User: The target is TusB, a sulfurtransferase complex subunit from Neptunomonas, or possibly one domain of it. The binder is a 78-residue minibinder.

Target sequence: MSTLHTLNKAPSNSSLWHDCQRALQAGDTLLLIENGVYGCADDTFTAQIIAADIKVYALRADLAARGITLSGDSGVAVASDDDFIRLSIENNKVISWF

Starting design: GRLITGEIVPAGAEEEYKAFADENSKPPYDKKVILEFIEELAEKYGNEYLVIHFKALLKYEIKSISADGNTLTITFEN

Backbone model:
């Protein structure tokens, strides 16, 4: 069983990030959307999650809207809107954190 | 078919979820009513991708709707 987590708040919303992180299980996917993509501005948050065997994506449209460029070795992948739909269907569960 | 579960976990929507589930947790399910509720949540609590996500899932058969605290759960069958 695999879960897609979507998270739309920046890490400054520490309680939401904490709750989401506690629910992550190895093999899950985390998709950062809207202000959640600010989690990619600092590798600290994403490095811990990726080290726990979580696939981390950031939505292309939200990165572009905020002027965020991922470093080549961040470990975070860029997701299109089509990737978002695919991820929603491929996983057994989707949890929307907001 | 394969089951897909969507969980919606916003802070502070507990009463809205309970009211929705009380009225809509039994078949036959009305996809228009469900989508309208999802649109209201997305607007009120600020998550536009929630609508995109559930529009895709609502193409599948709905198997259950339930609420528990701050979590609304809808299960679909692919």
């Amino acid at each position: 069983m695999s879960t897609l987590h979507t998270l739309n708040k920046a890490p400054s919303n520490s309680s939401l990030w904490h709750d989401c992180q506690r629910a992550l299980q190895a093999g899950d996917t985390l998709l950062l959307i809207e202000n959640g993509v600010y989690g990619c501005a600092d590798d600290t948050f994403t490095a811990q999650i990726i080290a726990a065997d979580i696939k981390v994506y950031a939505l292309r449209a939200d990165l572009a809207a905020r002027g965020i460029t991922l470093s080549g070795d961040s470990g975070v992948a860029v997701a299109s809107d089509d990737d978002f739909i695919r991820l929603s269907i491929e996983n057994n569960k989707v949890i929307s954190w907001f | 078919g394969r089951l897909i579960t969507g969980e919606i976990v916003p802070a502070g929507a507990e009463e809205e979820y309970k009211a929705f589930a009380d009225e809509n947790s039994k078949p036959p399910y009305d996809k228009k009513v469900i989508l309208e509720f999802i649109e209201e949540l997305a607007e009120k609590y600020g998550n536009e991708y929630l609508v995109i996500h559930f529009k895709a899932l609502l193409k599948y058969e709905i198997k259950s709707i339930s609420a528990d605290g701050n979590t609304l759960t809808i299960t679909f069958e692919n």

Where does the binder sit?

Model: Its first strand pairs with the target's strand running from K93 to F98. Its third helix lies against target I33, E34, L59 and D62 and the helix bearing F84, I85, S88 and I89. All structures and binding outcomes here are predictions, with no affinity measurements behind them.

User: Each mutant is made from the working design, the best so far, and compared with it. What's the binding outcome of A11S with L57Q?

Model: No meaningful shift is predicted. Binder residue 11, in a loop, only grazes target F98 as either alanine or serine. In the third helix, L57 brushes target S88, and glutamine also lightly reaches I89 and V94. Such marginal contacts seem to tolerate polar groups. The starting design stays.

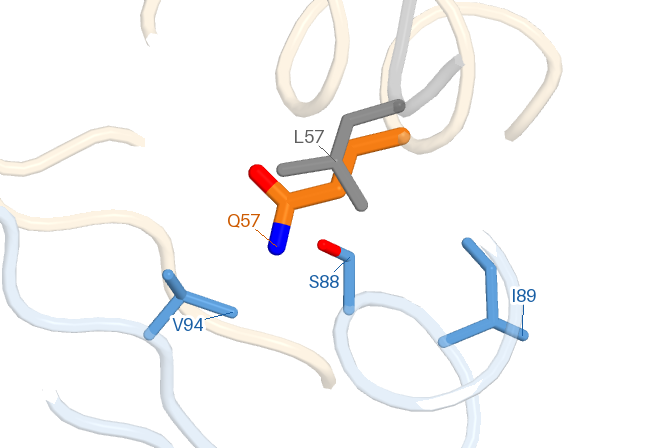
L57Q beside target S88, I89 and V94, with the old side chain gray, the new one orange and target residues blue. Here and below, any dashes link polar atoms that lie close in one sampled model; the description keeps to bonds found in a majority of the models.

User: Is the E7K, P10A, A56N mutant a stronger binder?

Model: No, it is predicted to be weaker, with no reliable pose. The binder's strand residue E7 forms a salt bridge with target K93, which lysine could turn into repulsion. Binder P10 rests on target F98 and A56 on target I85, so those changes may also cost.

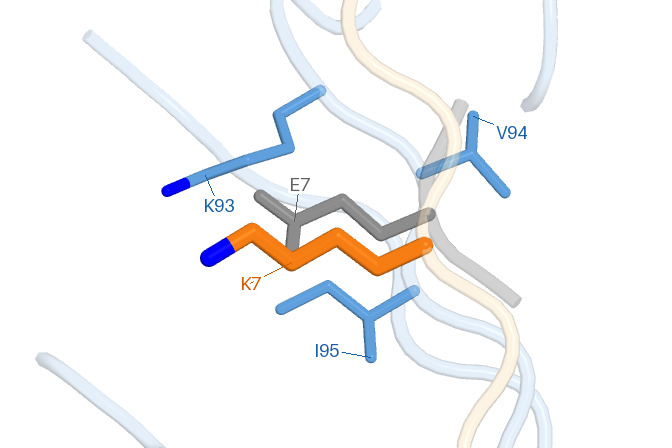
E7K with target K93, V94 and I95.

User: What's the likely effect of V9E, Y45W and A56G?

Model: Likely a large loss in binding, and the pose becomes uncertain. In the working design, strand residue V9 lies against target W97, and Y45, in the second helix, against target F98. A charge beside W97, a bulkier ring beside F98 or a helix-loosening glycine could each be responsible.

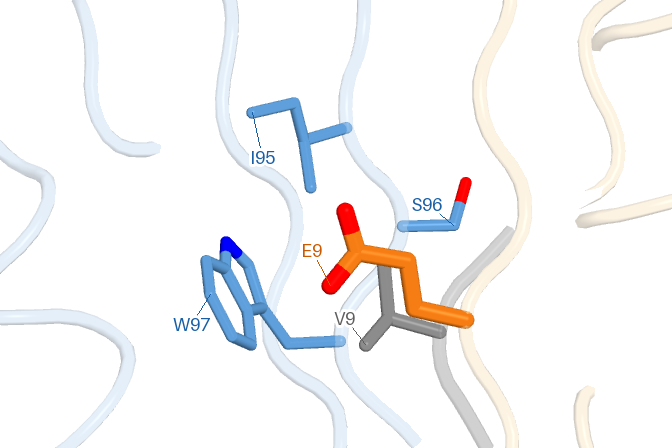
V9E with target I95, S96 and W97.

User: Were the binder to carry L3M, E7R and L50Y, how would it fare?

Model: Likely far worse than the working design, with no dependable placement. Binder L3 hardly meets target N92, but arginine at 7 again puts a positive charge near target K93. Tyrosine may also be too large for L50's place in the third helix, against target F98.

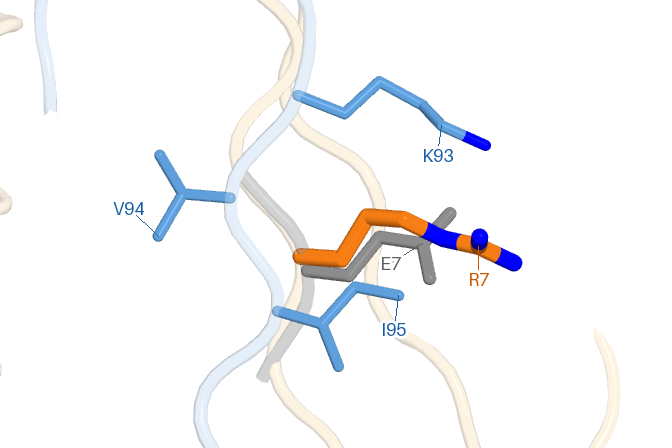
E7R with target K93, V94 and I95.

User: Where does the L3S, E7S mutant stand?

Model: Behind the working design, by prediction, and without a trustworthy pose. Serine cannot supply E7's salt bridge to target K93 and offers less surface to target I95. Losing an attraction may be enough to hurt, though L3S could also unsettle the binder's strand.

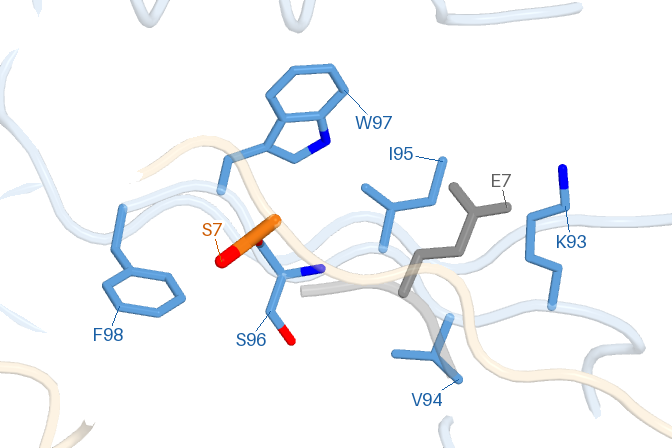
E7S, laid onto the earlier design's pose, with target K93 through F98.

User: Predict the outcome of L3V, Y45F and L50M on complex formation.

Model: It is predicted to be strongly disfavoured, and no clear pose emerges. Binder Y45 and L50 both touch target F98, so shape may matter closely there. Still, all three substitutions are conservative, and the contacts don't explain so large a loss.

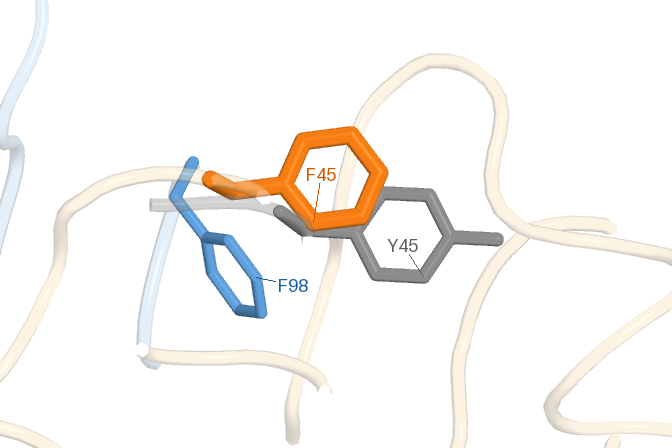
Y45F with target F98.

User: What's the binding outcome of I4A with E48Y?

Model: A large predicted reduction, with the placement in doubt. Alanine would shrink the hydrophobic contact between the binder's strand residue I4 and target I89. Loop residue E48 hydrogen-bonds to target E34 through its backbone, which tyrosine could keep unless the loop shifts.

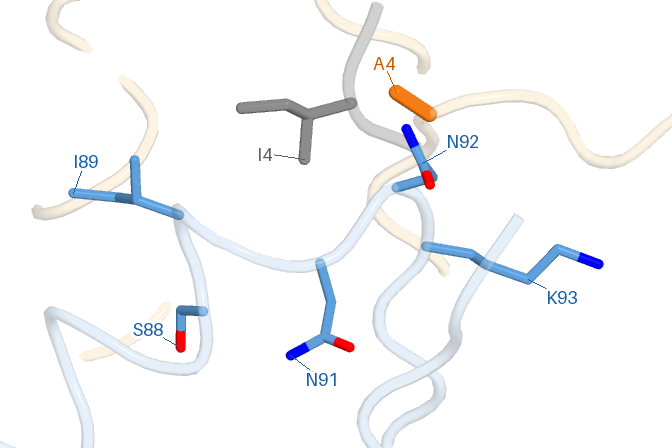
I4A, laid onto the earlier design's pose, with target S88, I89, N91, N92 and K93.

User: Is the E7D, Y49H mutant a stronger binder?

Model: No, it is predicted to bind about as well, so it isn't kept. Aspartate preserves the salt bridge to target K93 and the backbone pairing with V94 and S96. In the third helix, histidine retains Y49's packing against target I33, E34, L59 and F84, trading a hydrogen bond to D62 for bonding to E34. An acid at 7 and a polar ring at 49 appear sufficient.

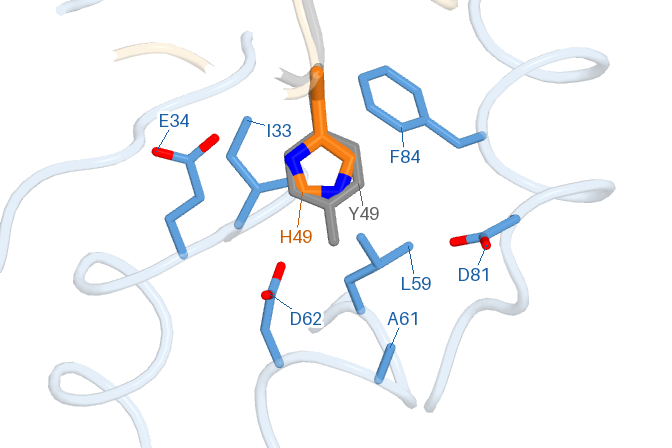
Y49H among target I33, E34, L59, D62, F84 and their neighbours.

User: What's the likely effect of E7Q, L50V and A56S?

Model: Likely a loss in binding, with no settled pose. Glutamine has glutamate's size without its charge, again suggesting that the attraction to target K93 matters. But valine also shortens the side chain facing target F98, and serine brings a hydroxyl near target I85.

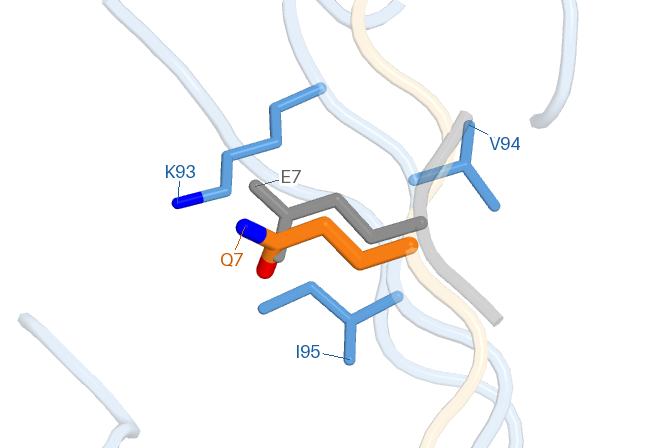
E7Q with target K93, V94 and I95.

User: How would the binder fare with T5W and L50Y?

Model: Likely worse, and its position is unresolved. Binder T5 pairs through its backbone with target N92 and V94 and leans on K93. Tryptophan might crowd that pairing, or tyrosine might fit poorly where L50 meets target F98.

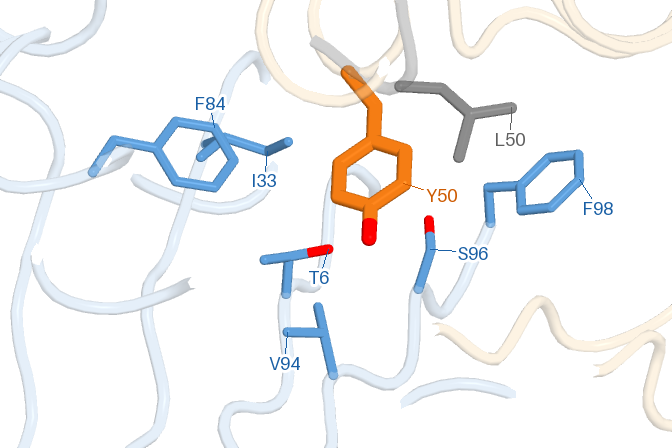
L50Y with target T6, I33, F84, V94, S96 and F98.

User: Where does the N47K, Y49A mutant stand?

Model: It is predicted to fall behind, without a reliable pose. Alanine removes the ring that spans target I33, E34, L59, D62 and F84, a plausible cause. Lysine also replaces the compact loop residue N47, which rests on target F98.

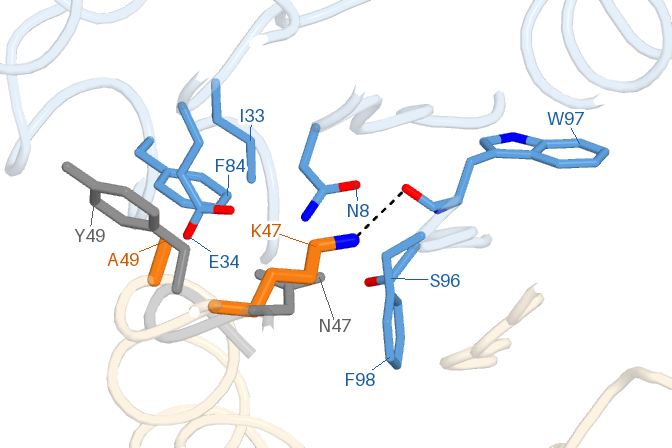
Y49A and N47K with target N8, I33, E34, F84 and S96 through F98.

User: Predict the outcome of Y17A and N47E on complex formation.

Model: It is predicted to be disfavoured, with the pose uncertain. Glutamate at 47 would bring a charge beside target F98. Binder Y17, in the first helix, only skims F98, though its ring might support the binder's own fold.

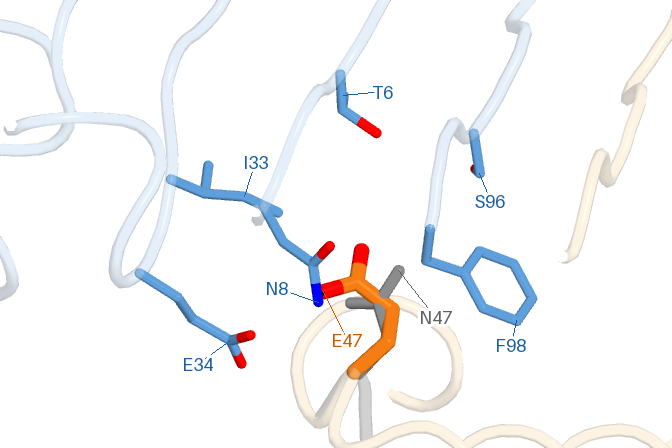
N47E with target T6, N8, I33, E34, S96 and F98.

User: What's the binding outcome of T5M with Y60A?

Model: No meaningful shift is predicted, so the starting design remains. Methionine keeps T5's backbone bonds to target N92 and V94 and its contact with K93. Alanine gives up the faint touch of loop residue Y60 on target I89, apparently at little cost.

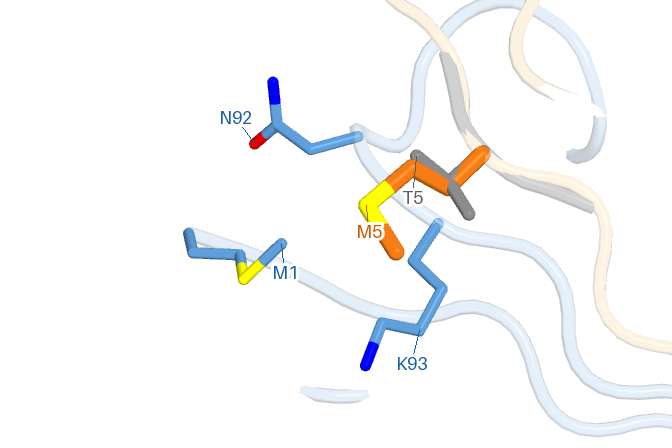
T5M with target M1, N92 and K93.

User: Is the Y17N, Y49M mutant a stronger binder?

Model: No, it is predicted to be weaker and has no dependable pose. Methionine is hydrophobic but lacks Y49's ring and its hydroxyl for target D62. That fits a preference for a polar ring, although Y17N confounds the comparison.

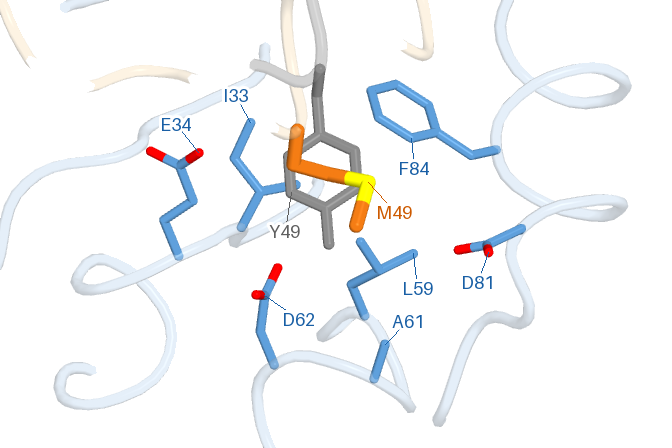
Y49M among target I33, E34, L59, D62, F84 and their neighbours.

User: What's the likely effect of T5I, G6A and E40S?

Model: Likely a gain in binding, and this becomes the working design. Isoleucine keeps threonine's contacts with target N92, K93 and V94. Residue 6 still just grazes V94, and residue 40, in the second helix, has no lasting target contact either way. The contacts don't explain the gain, though replacing glycine may steady the pairing strand.

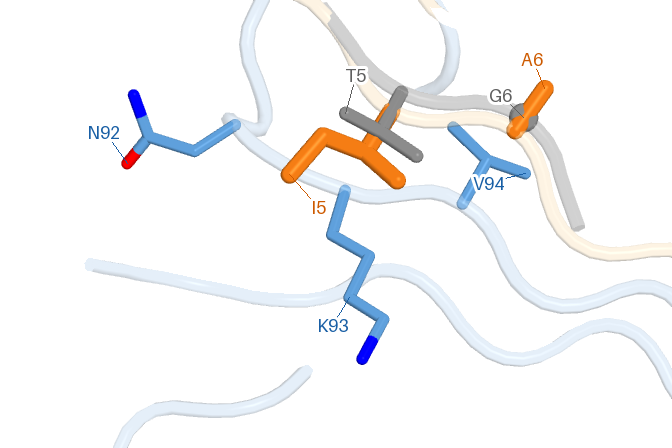
T5I and G6A with target N92, K93 and V94.

User: Were this design to carry I5T and H53Q, how would it fare?

Model: Likely better, and both mutations carry forward. Restoring threonine leaves the strand contacts unchanged. In the third helix, H53 lies against target F84 and V94 and hydrogen-bonds to S88. Glutamine packs against F84 and S88 and bonds to both S88 and S96, while binder I52 gains contact with target I85. An amide linking the target's helix and strand is a plausible reason, though it isn't tested alone.

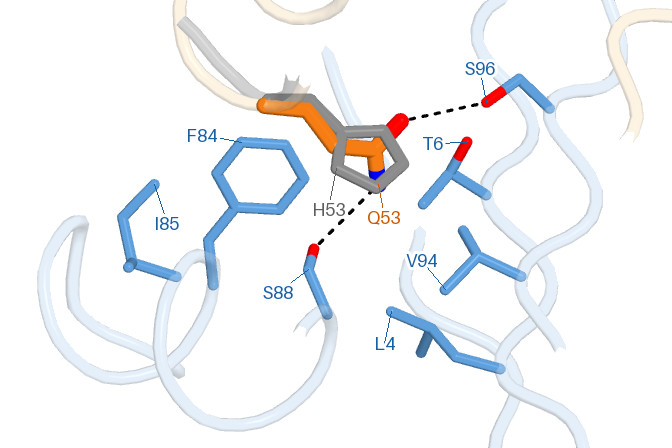
H53Q with target F84, I85, S88, V94, S96 and nearby residues.

User: Where does the R2A, Y29F, Q53A mutant stand?

Model: Far behind the working design, by prediction. Alanine at 53 still touches target F84 but loses the bonds to S88 and S96. Alanine at 2 drops the arginine's hydrogen bonds to the backbone of target I89 and N91, and binder A56 loses target I85. Loop residue 29 makes no steady target contact, so the lost hydrogen bonds are the likelier cause.

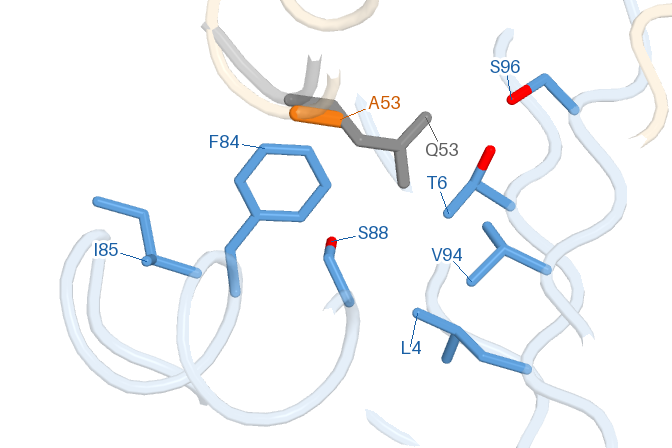
Q53A with target F84, I85, S88, V94, S96 and nearby residues.

User: Predict the outcome of T5I and S25G on complex formation.

Model: It is predicted to be strongly favoured, making this the working design. Position 5 keeps the same contacts, and loop residue 25 has no persistent ones. Elsewhere, binder V9 gains a backbone bond to target F98, while A56 loses target I85. Extended strand pairing may help, but neither mutation can be credited alone.

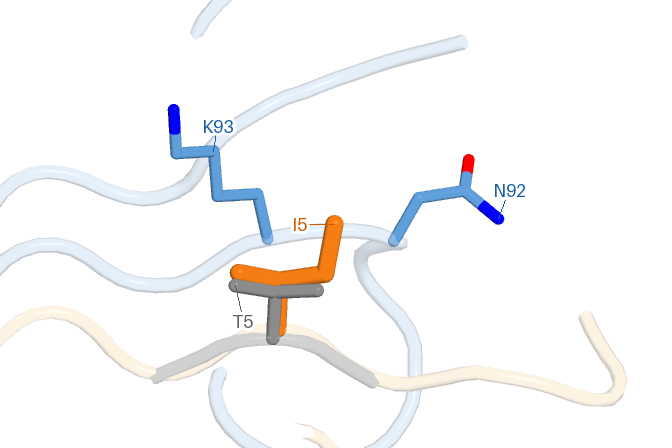
T5I with target N92 and K93.

User: What's the binding outcome of I5V with Y45E?

Model: A large predicted reduction, so neither is kept. Valine preserves the contacts with target N92, K93 and V94. Glutamate still touches target F98, but swaps an aromatic partner for a charged one. Binder G46 loses its backbone bond to target N8, and E48 its packing on target E34. New contacts from binder I52 and A56 to target F84 and I85 apparently don't compensate. Y45E disturbing the adjoining loop is a reasonable inference.

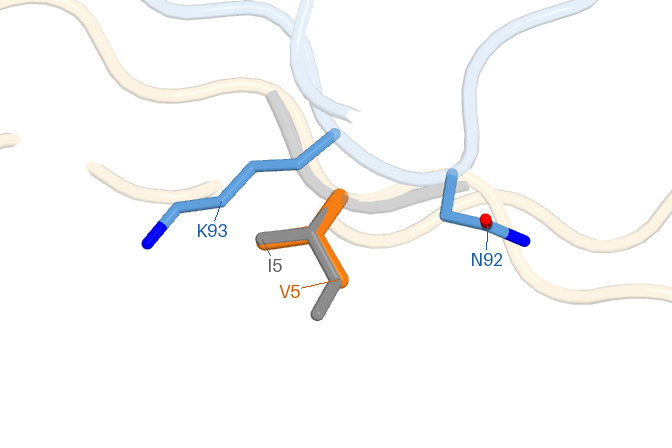
I5V with target N92 and K93.

User: Which design is best overall?

Model: The one carrying T5I, G6A, S25G, E40S and H53Q. It is predicted to bind far better than the start, with a confidently modelled interface.

Final design: GRLIIAEIVPAGAEEEYKAFADENGKPPYDKKVILEFIESLAEKYGNEYLVIQFKALLKYEIKSISADGNTLTITFEN

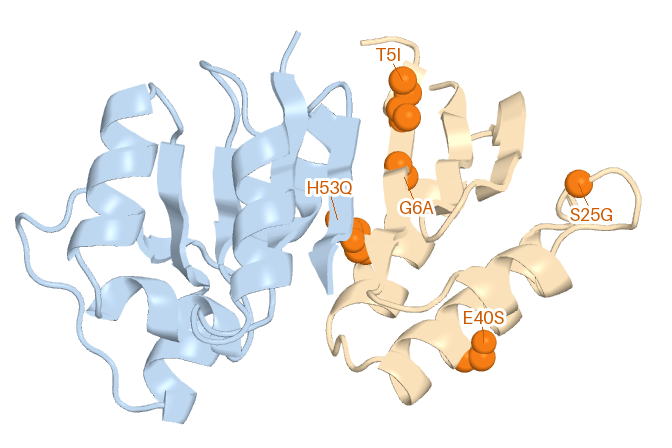
The final complex, with the target pale blue, the binder pale orange and side chains that differ from the start as orange spheres.

User: What does this target want from a binder?

Model: The predictions favor a strand that pairs with the target's backbone from N92 to F98. Along it, they favor hydrophobic I4 and V9 against target I89 and W97, and an acid at 7 for target K93. The best design has isoleucine at 5 and alanine at 6, though threonine and methionine can make the same contacts at 5.

Around target F98, they favor keeping binder I8, P10, Y45, N47 and L50. In the third helix, they favor a polar ring at 49, tyrosine or histidine, against target I33, E34, L59 and F84, and glutamine at 53 to reach target S88 and S96.

They argue against a neutral or positive residue at 7, added charges at 9, 45 or 47, replacing L50, and trimming 4, 49 or 53 to alanine. Because every mutant combines mutations, these preferences for individual positions remain inferences.